# Nanobody design against yeast YDL144C

The target is YDL144C, an uncharacterized protein from Saccharomyces cerevisiae. The site considered here is a surface of helices and adjoining loops that mixes nonpolar and charged side chains.

Target sequence: MSRILVIGAGGVGVITALSLWLKKESDVSLVVRSDYDRVLKHGYTIESCDYGRLEGWRPHHIYSSVEDAASAADNQGYNYIVVTTKNIIDGPVNSRVSNIIRPVLEKNKELHGPQLTTHILLVQNGIDIEKEIWAEFPREQYRYTVLSGIQLIGSTKIGSGHISQVGQDHLSCGAFDPQDAAAIQAANDFVRMYSNEGQNFVEFDPRVRYSRWKKLLYNAAINTSTALVGLDVPRCLEFGVNKKSTEIEVFHPAMREIIAIAASEGIIIEEEFITMFTEITRKKVFKPSMCVDCEKGQLMELEVILGNPIRIAKRNGVATPTLSILYNLLVLVQAKLKERKGLLKFDEKTATLVDE

Starting nanobody (VHH) sequence: EVQLVESGGGLVKPGGSLRLSCAASGFTFSSYAAAWFRQAPGKEREFVSAINSGGRTVYADSVKGRFTISRDNAKNSLYLQMNSLRAEDTAVYYCAAKYSPTYHWGQYDYWGQGTLVTVSS

Backbone model:
Amino acid sequence: MSRILVIGAGGVGVITALSLWLKKESDVSLVVRSDYDRVLKHGYTIESCDYGRLEGWRPHHIYSSVEDAASAADNQGYNYIVVTTKNIIDGPVNSRVSNIIRPVLEKNKELHGPQLTTHILLVQNGIDIEKEIWAEFPREQYRYTVLSGIQLIGSTKIGSGHISQVGQDHLSCGAFDPQDAAAIQAANDFVRMYSNEGQNFVEFDPRVRYSRWKKLLYNAAINTSTALVGLDVPRCLEFGVNKKSTEIEVFHPAMREIIAIAASEGIIIEEEFITMFTEITRKKVFKPSMCVDCEKGQLMELEVILGNPIRIAKRNGVATPTLSILYNLLVLVQAKLKERKGLLKFDEKTATLVDE
Amino acid sequence: EVQLVESGGGLVKPGGSLRLSCAASGFTFSSYAAAWFRQAPGKEREFVSAINSGGRTVYADSVKGRFTISRDNAKNSLYLQMNSLRAEDTAVYYCAAKYSPTYHWGQYDYWGQGTLVTVSS
Repeated sequence: MSRILVIGAGGVGVITALSLWLKKESDVSLVVRSDYDRVLKHGYTIESCDYGRLEGWRPHHIYSSVEDAASAADNQGYNYIVVTTKNIIDGPVNSRVSNIIRPVLEKNKELHGPQLTTHILLVQNGIDIEKEIWAEFPREQYRYTVLSGIQLIGSTKIGSGHISQVGQDHLSCGAFDPQDAAAIQAANDFVRMYSNEGQNFVEFDPRVRYSRWKKLLYNAAINTSTALVGLDVPRCLEFGVNKKSTEIEVFHPAMREIIAIAASEGIIIEEEFITMFTEITRKKVFKPSMCVDCEKGQLMELEVILGNPIRIAKRNGVATPTLSILYNLLVLVQAKLKERKGLLKFDEKTATLVDE
Repeated sequence: EVQLVESGGGLVKPGGSLRLSCAASGFTFSSYAAAWFRQAPGKEREFVSAINSGGRTVYADSVKGRFTISRDNAKNSLYLQMNSLRAEDTAVYYCAAKYSPTYHWGQYDYWGQGTLVTVSS
């Protein structure tokens, strides 16, 4: 029986833990930060289009921190670490994925040495998100694999201990290193443990890098544009000059730049996806996740969605005029959010940034 | 044993045309994505164009409309037709290939030695 630690108790993390728990093939632990006392006493209320209504639900274990999960007296080592938090690499240092997972990785190593391979599943947006893990945990010292989870789900925390899921859970899971047989096996095992007999849709992804670059067409062009202007997708399209300038002058050029960057890395994404991604939310009055995060005053996943592709483009000699404008304007929006959170200070008397 | 060998480079006047070829050997070329990169003296390597195993193409903006990438899997060959050449196109041109089905780590697997294209009056 696999021991699974889910990190992040937002809408995605709680539904992830629930799906694994319902399968009855895993020992499921969840890190619940701000809601810990509420969930400990009363459990979760879950309203799920996939799983129905649950009252008082808890996974097998809950913890108030990753450190507590690692230090638990009955901890026998986690086989999987599932990270569902936002990846804000320009945010506070303790929010970096490597720092979040380190206590568990160290405890697994202490308990089992080389006998336990730790499978780290990143259910986060963006590209090159695995590179921090490889850089911070030398394989001479740690036994682990890095897996990719691309999850399309409409699940939201609507109150303390209260989760609403309105869209069916679709998870694609695969290995970042397609030549790592242990990672491939672990991804296939996770697909089996997560699948709930037609209640959700779960598949093995043999082409993780292709899938992430493809999803980036939407994230880098549409998530970013909507976040910048605070509008849903239909409004962005209808408010454009002649109802066309947004897609023709912003969305499509940004997507073509992503396609060129991916191609410079040897990943060929079909141009038909430009039309597909432009159209899938044209008639859906909703705001993509980055726009929602910005409106809630939360930091955006800016670096993994725009910063990383632009850095690749510079290395490979790919021009990114549209992406660069979007990125530099969103850097200002991110700075505004950081200032409001007290993470950045501007001295109005000198008109300069205060040294951190 | 694996080789990518470029040919067809040379001196050409602005506005002229040139056709580059890349002969692949030692692997199953038809299963690979292929690309052209270029590097001018003292500058960083620059992406030019790519074509996947199914024939879908991508071009850098600087060459779109002027350059055409193509492949002949029966001859294990990659081509770059370069029209309306400019002084800025002067570079060593490299052929590269990447195994398409797995989308292995971020870089092309095999590279040629390059062929020089000089665009000058």

Every structure and binding outcome here is a computer prediction, not a measurement. Residues are numbered sequentially along each chain, without an antibody numbering scheme. Replacements are always in the binder, within its variable loops CDR1, CDR2 and CDR3. Each round modifies the best design so far, called the reference, and is compared with it. The first reference is the starting nanobody, which cannot be placed reliably on the target.

1. What does Ala33Gln/Asn52Tyr/Trp105Lys, one replacement in each CDR, do to the starting design? Computed binding stays just as poor. Enlarging positions 33 and 52 and trading an aromatic ring for a positive charge at 105 still yields no dependable binding mode, so there are no contacts to interpret. The starting design remains the reference.

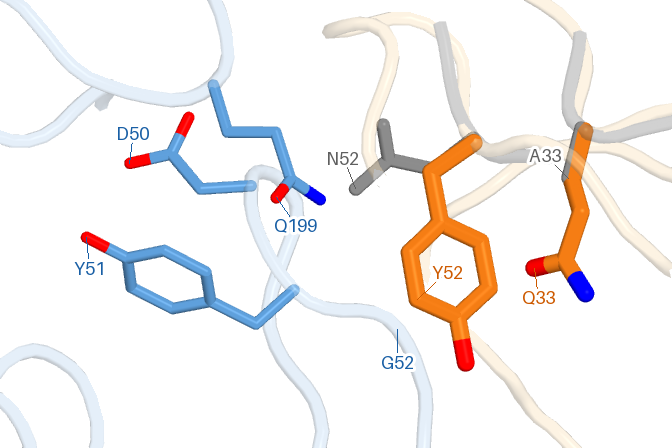
Asn52Tyr and Ala33Gln, with the earlier binder overlaid on the new pose, showing old side chains in gray, new ones in orange and target Asp50, Tyr51, Gly52 and Gln199 in blue. Each close-up shows one of several predicted models, with close polar atoms joined by dashes; the text follows the consensus of the predictions, so the two can differ.

2. How does Phe27Arg/Thr28Pro/Asn52Ser/Pro101Leu fare? It outperforms the starting design in silico and becomes the reference. The binder now has a defined position, with Ser52 in CDR2 resting against target Ile268 and Leu101 in CDR3 grazing target Pro178. Arg27 and Pro28 in CDR1 make no lasting contact. The small serine may fit beside the branched isoleucine better than asparagine, and moving prolines may reshape the loops, but no single replacement can take the credit.

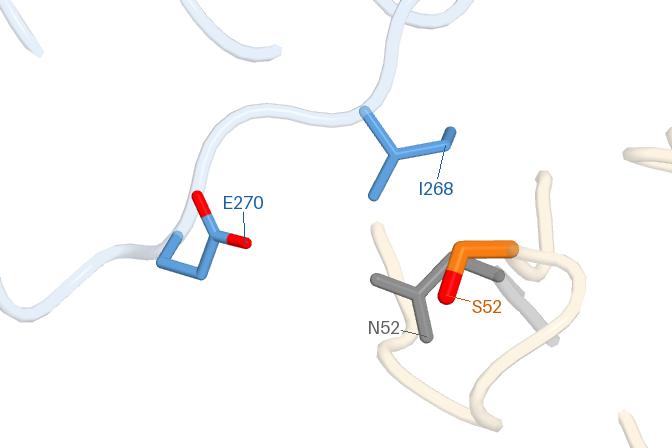
Asn52Ser beside target Ile268 and Glu270.

3. What follows from Pro28Thr/His104Leu, in CDR1 and CDR3? Computed binding goes down, and neither replacement is kept. Binder Pro28 and His104 have no consistent target partner in the reference, yet the variant loses its reliable placement. The contacts do not explain this result.

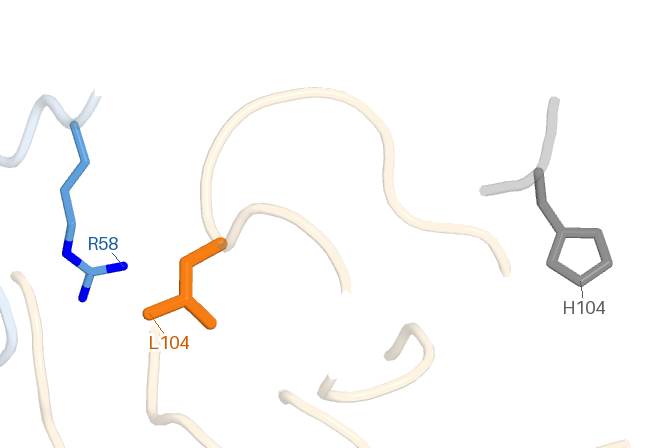
His104Leu and target Arg58, with the earlier binder overlaid on the new pose.

4. How does the complex respond to Arg56Ser/Val58Thr/Gln107Glu? The set is predicted to destabilize it, so the reference stands. In the reference's CDR2, Arg56 lies against target Glu270 and forms a salt bridge with Glu272, while Val58 covers a nonpolar target patch of Ile259, Ala260, Ala263 and Ile268. Gln107 in CDR3 hydrogen-bonds to target Asn316. The variant has no trustworthy pose. Removing a positive charge and adding a negative one may suit this glutamate-rich stretch poorly, though the three effects cannot be separated.

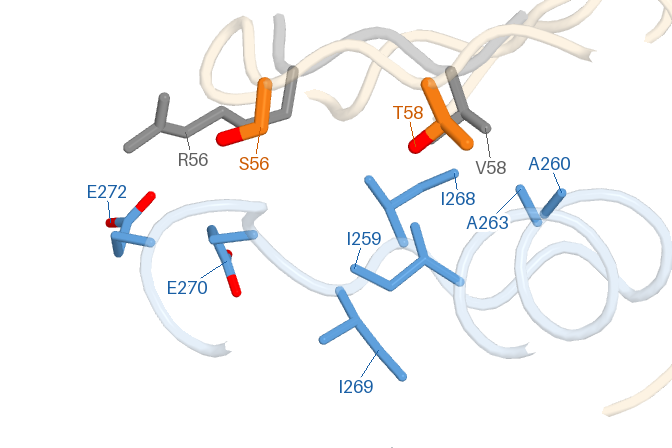
Val58Thr and Arg56Ser with target Ile259, Ala260, Ala263, Ile268, Glu270 and Glu272.

5. What is the effect of Ala50Thr/Arg56Ser/Val58Ile, all in CDR2? The combination is computed to be unfavorable and is dropped. Binder Ala50 only brushes target Ala263 and Ile268, which binder Val58 also contacts. Enlarging both side chains could crowd that patch, while serine cannot reproduce the salt bridge of binder Arg56. With no settled pose for the variant, these remain inferences.

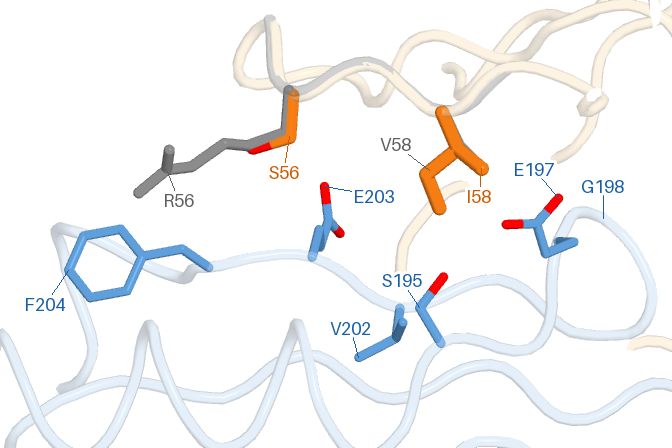
Val58Ile and Arg56Ser with target Ser195, Glu197, Val202, Glu203 and Phe204, the earlier binder overlaid on the new pose.

6. What does His104Arg do on its own? Computed binding goes up, and the replacement joins the reference. Where histidine has no steady partner, the arginine in CDR3 makes a backbone hydrogen bond to target Arg209. The gain belongs to this one replacement and plausibly comes from that bond or a shift in the loop. Charge attraction between the pair would not explain it, since both are positive.

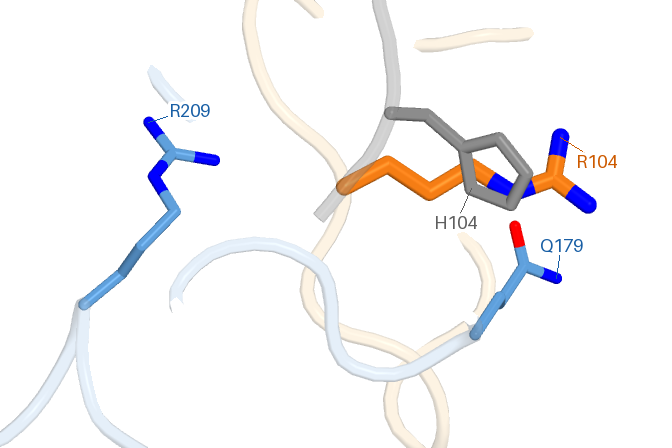
His104Arg with target Gln179 and Arg209.

7. How does Ala50His/Arg56Lys/Lys98Glu/Trp105Gln/Gln107Leu, spread over CDR2 and CDR3, compare with the reference? It underperforms by a wide margin in silico and is discarded. In the reference, binder Arg56 forms salt bridges with target Glu270 and Glu272, and binder Trp105 leans on target Trp134. Binder Lys98, although near the like charge of target Arg209, hydrogen-bonds to the backbone of target Glu265, and binder Gln107 bonds to target Asn316. The variant cannot be placed with confidence, perhaps because it gives up an aromatic ring and both of those hydrogen-bonding side chains while adding bulk at position 50.

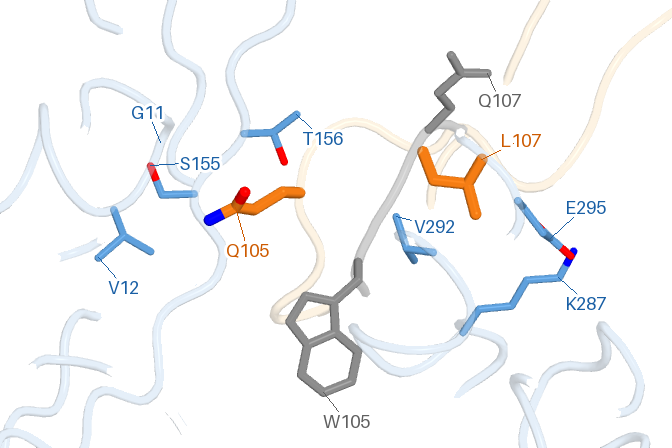
Trp105Gln and Gln107Leu with target Val12, Ser155, Thr156, Lys287, Val292 and Glu295, the earlier binder overlaid on the new pose.

8. Where does Arg56Ser/Val58Tyr/Arg104His lead? Computed binding goes down sharply, leaving the reference unchanged. The set undoes the replacement from round 6, removes the arginine that pairs with target Glu270 and Glu272, and puts a large ring where valine sits against the target helix. No reliable pose remains. Crowding at position 58 is a possible contributor, alongside the loss of both arginines.

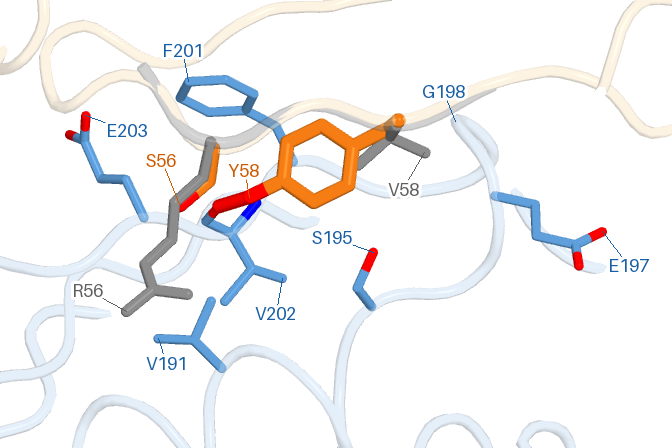
Val58Tyr and Arg56Ser with target Val191, Ser195, Glu197, Phe201 and Glu203, the earlier binder overlaid on the new pose.

9. What happens with Ala33Val/Val58Phe/Arg104Asn/Gly106Glu/Gln107Asn? The set is predicted to destabilize the complex severely and is not carried forward. Binder position 58 again receives an aromatic ring, and the binding mode again becomes uncertain. In CDR3, Gly106, which skims target Arg209 and Glu265, acquires bulk and a negative charge, while the hydrogen-bonding Arg104 and Gln107 are both shortened. Binder Ala33, lightly touching target Gly266, also grows. Any of these could contribute.

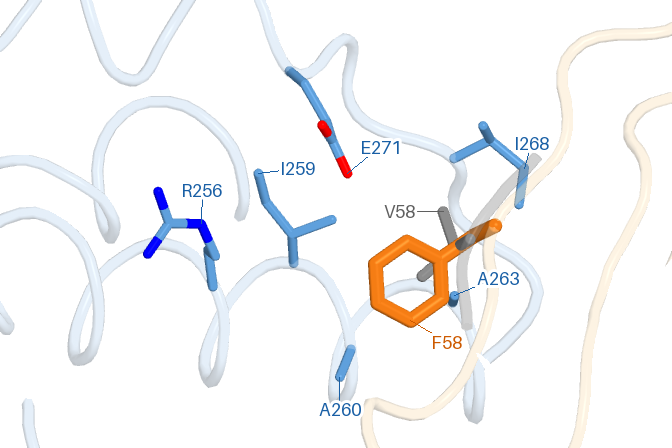
Val58Phe with target Arg256, Ile259, Ala260, Ala263, Ile268 and Glu271.

10. What comes of Arg27Phe/Pro28Thr/Arg56Ser/Val58Thr/Leu101Lys? It is computed to be favorable, and all five replacements enter the reference. Binder positions 27, 28 and 101 have no persistent contact before or after. Binder Ser56 gives up the salt bridges and only grazes target Ile268 and Glu270. Binder Thr58, similar in shape to valine, stays against target Ile259, Ala260 and Ala263 but leaves Ile268. Elsewhere, framework Phe47 of the binder loses a backbone hydrogen bond with target Gly317, and binder Lys98 is no longer close to target Arg209. Relief of that repulsion may help offset the losses, although the contacts explain the gain only in part. Arg56Ser/Val58Thr also appears in round 4, which suggests that Gln107Glu or the different background matters there.

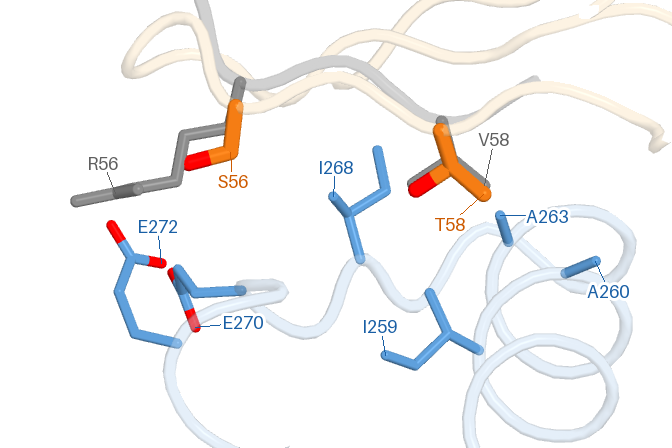
Val58Thr and Arg56Ser beside target Ile259, Ala260, Ala263, Ile268, Glu270 and Glu272.

11. How does Ala33Val/Gly106His, in CDR1 and CDR3, perform? It underperforms the reference in silico and is set aside. Binder Val33 sits more fully against target Gly266 and Ile268 than alanine does, while His106 loses the glycine's light contact with target Glu265. Binder Phe47 regains its bond with target Gly317, binder Thr102 gains one to target Gln179, and binder Lys64 is no longer near target Arg256. However, binder Lys98 leaves target Gly266 and again approaches Arg209, which may outweigh those gains.

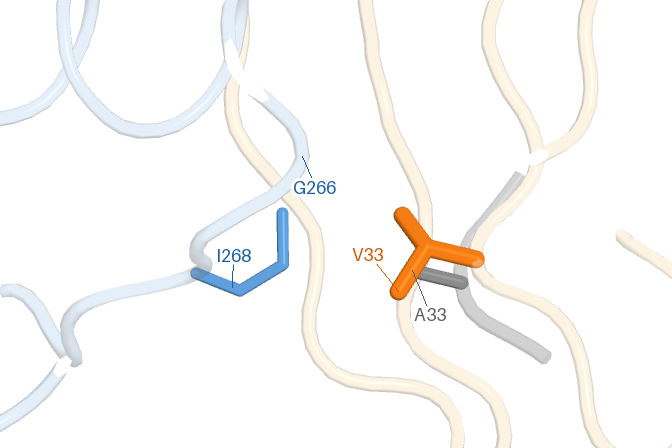
Ala33Val with target Gly266 and Ile268.

12. What does Thr58Lys/Tyr103Met/Tyr108Trp do? It is computed to be strongly unfavorable, and the reference holds. In the reference's CDR3, Tyr103 rests on target Ile267, while Tyr108 lies along target Ser264, Glu265 and Gly266 and hydrogen-bonds to the backbone of Ala263. The variant has no dependable placement. Methionine lacks the flat ring, tryptophan is bulkier and lacks the hydroxyl, and lysine at 58 brings a charge to a nonpolar patch, so each is a plausible cause.

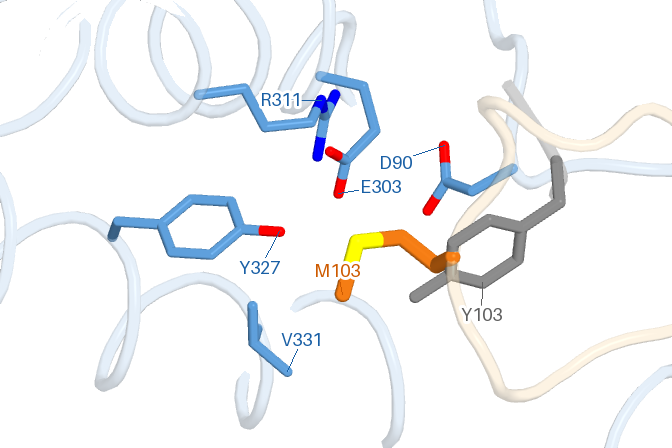
Tyr103Met with target Asp90, Glu303, Arg311, Tyr327 and Val331, the earlier binder overlaid on the new pose.

13. What is the result of Lys98Arg/Gly106His, both in CDR3? Computed binding goes down steeply, and the pair is rejected. Binder Lys98 fits against target Glu265 and Gly266, with binder Gly106 just reaching Glu265, whereas the variant finds no convincing pose. Arginine keeps the charge but has a broader tip, so two enlarged side chains may be too much for this spot.

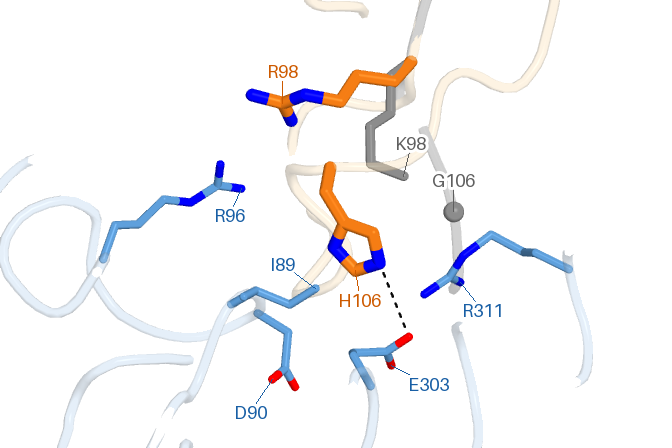
Gly106His and Lys98Arg with target Ile89, Asp90, Arg96, Glu303 and Arg311, the earlier binder overlaid on the new pose.

14. How does Ser56Arg/Thr58Val/Gly106His turn out? It is predicted to destabilize the complex and is not kept. Binder Arg56 recovers a salt bridge with target Glu272, Val58 covers the same helix residues as threonine, and His106 brushes target Arg209 and Glu265. Binder Thr102 and Arg104 gain contacts with target Gln179, and binder Tyr103 gains a hydrogen bond to target Arg207. These additions do not explain the decline. Gly106His, shared with rounds 11 and 13, is a suspect but is never tested alone.

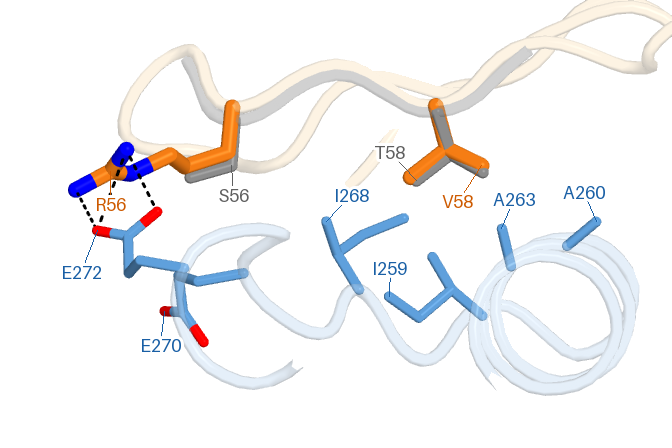
Thr58Val and Ser56Arg with target Ile259, Ala260, Ala263, Ile268, Glu270 and Glu272.

The best design overall comes from round 10 and differs from the start by Asn52Ser/Arg56Ser/Val58Thr/Pro101Lys/His104Arg. It far outperforms the starting nanobody in silico, and its interface is predicted with moderate confidence.

Final sequence: EVQLVESGGGLVKPGGSLRLSCAASGFTFSSYAAAWFRQAPGKEREFVSAISSGGSTTYADSVKGRFTISRDNAKNSLYLQMNSLRAEDTAVYYCAAKYSKTYRWGQYDYWGQGTLVTVSS

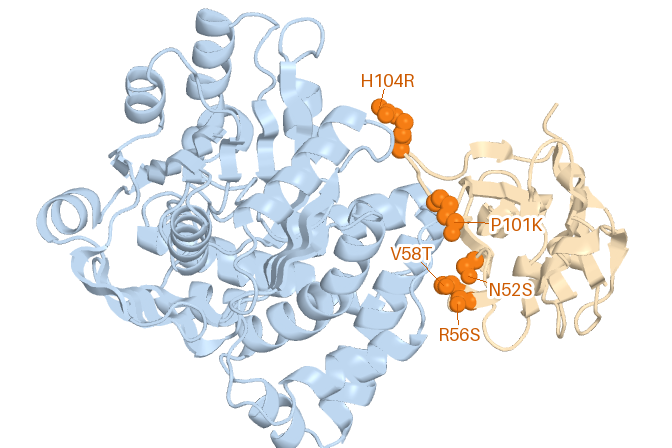
The whole final complex, with the target in pale blue, the binder in pale orange and side chains that differ from the start as orange spheres.

The predictions favor a binder that covers the target's helix and loop from Ile259 to Ile268. In CDR2, this means compact side chains: Ala50 and Ser52 against target Ile268, and threonine or valine at 58 against the helix. Salt bridges from binder position 56 appear dispensable. The binder's framework also takes part, with Phe37 and Phe47 against target Ser264 and Glu46 against target Gly317.

In CDR3, the favored pattern places aromatic Tyr103 on target Ile267, Trp105 on target Lys131 and Trp134, and Tyr108 along the end of the helix. Binder Lys98 lies on target Glu265 and Gly266, and the neutral amide of binder Gln107 suits its hydrogen bond to target Asn316. Arginine at binder position 104 is the only individually demonstrated gain in computed binding, though its bond to target Arg209 is not among the final design's main contacts.

The predictions disfavor sets that put bulky or charged residues at binder position 58, replace Gly106, or disturb Lys98, Gln107 or the CDR3 aromatics. Those replacements always come with others, so each warning is tentative, and added contacts alone do not ensure better predicted binding.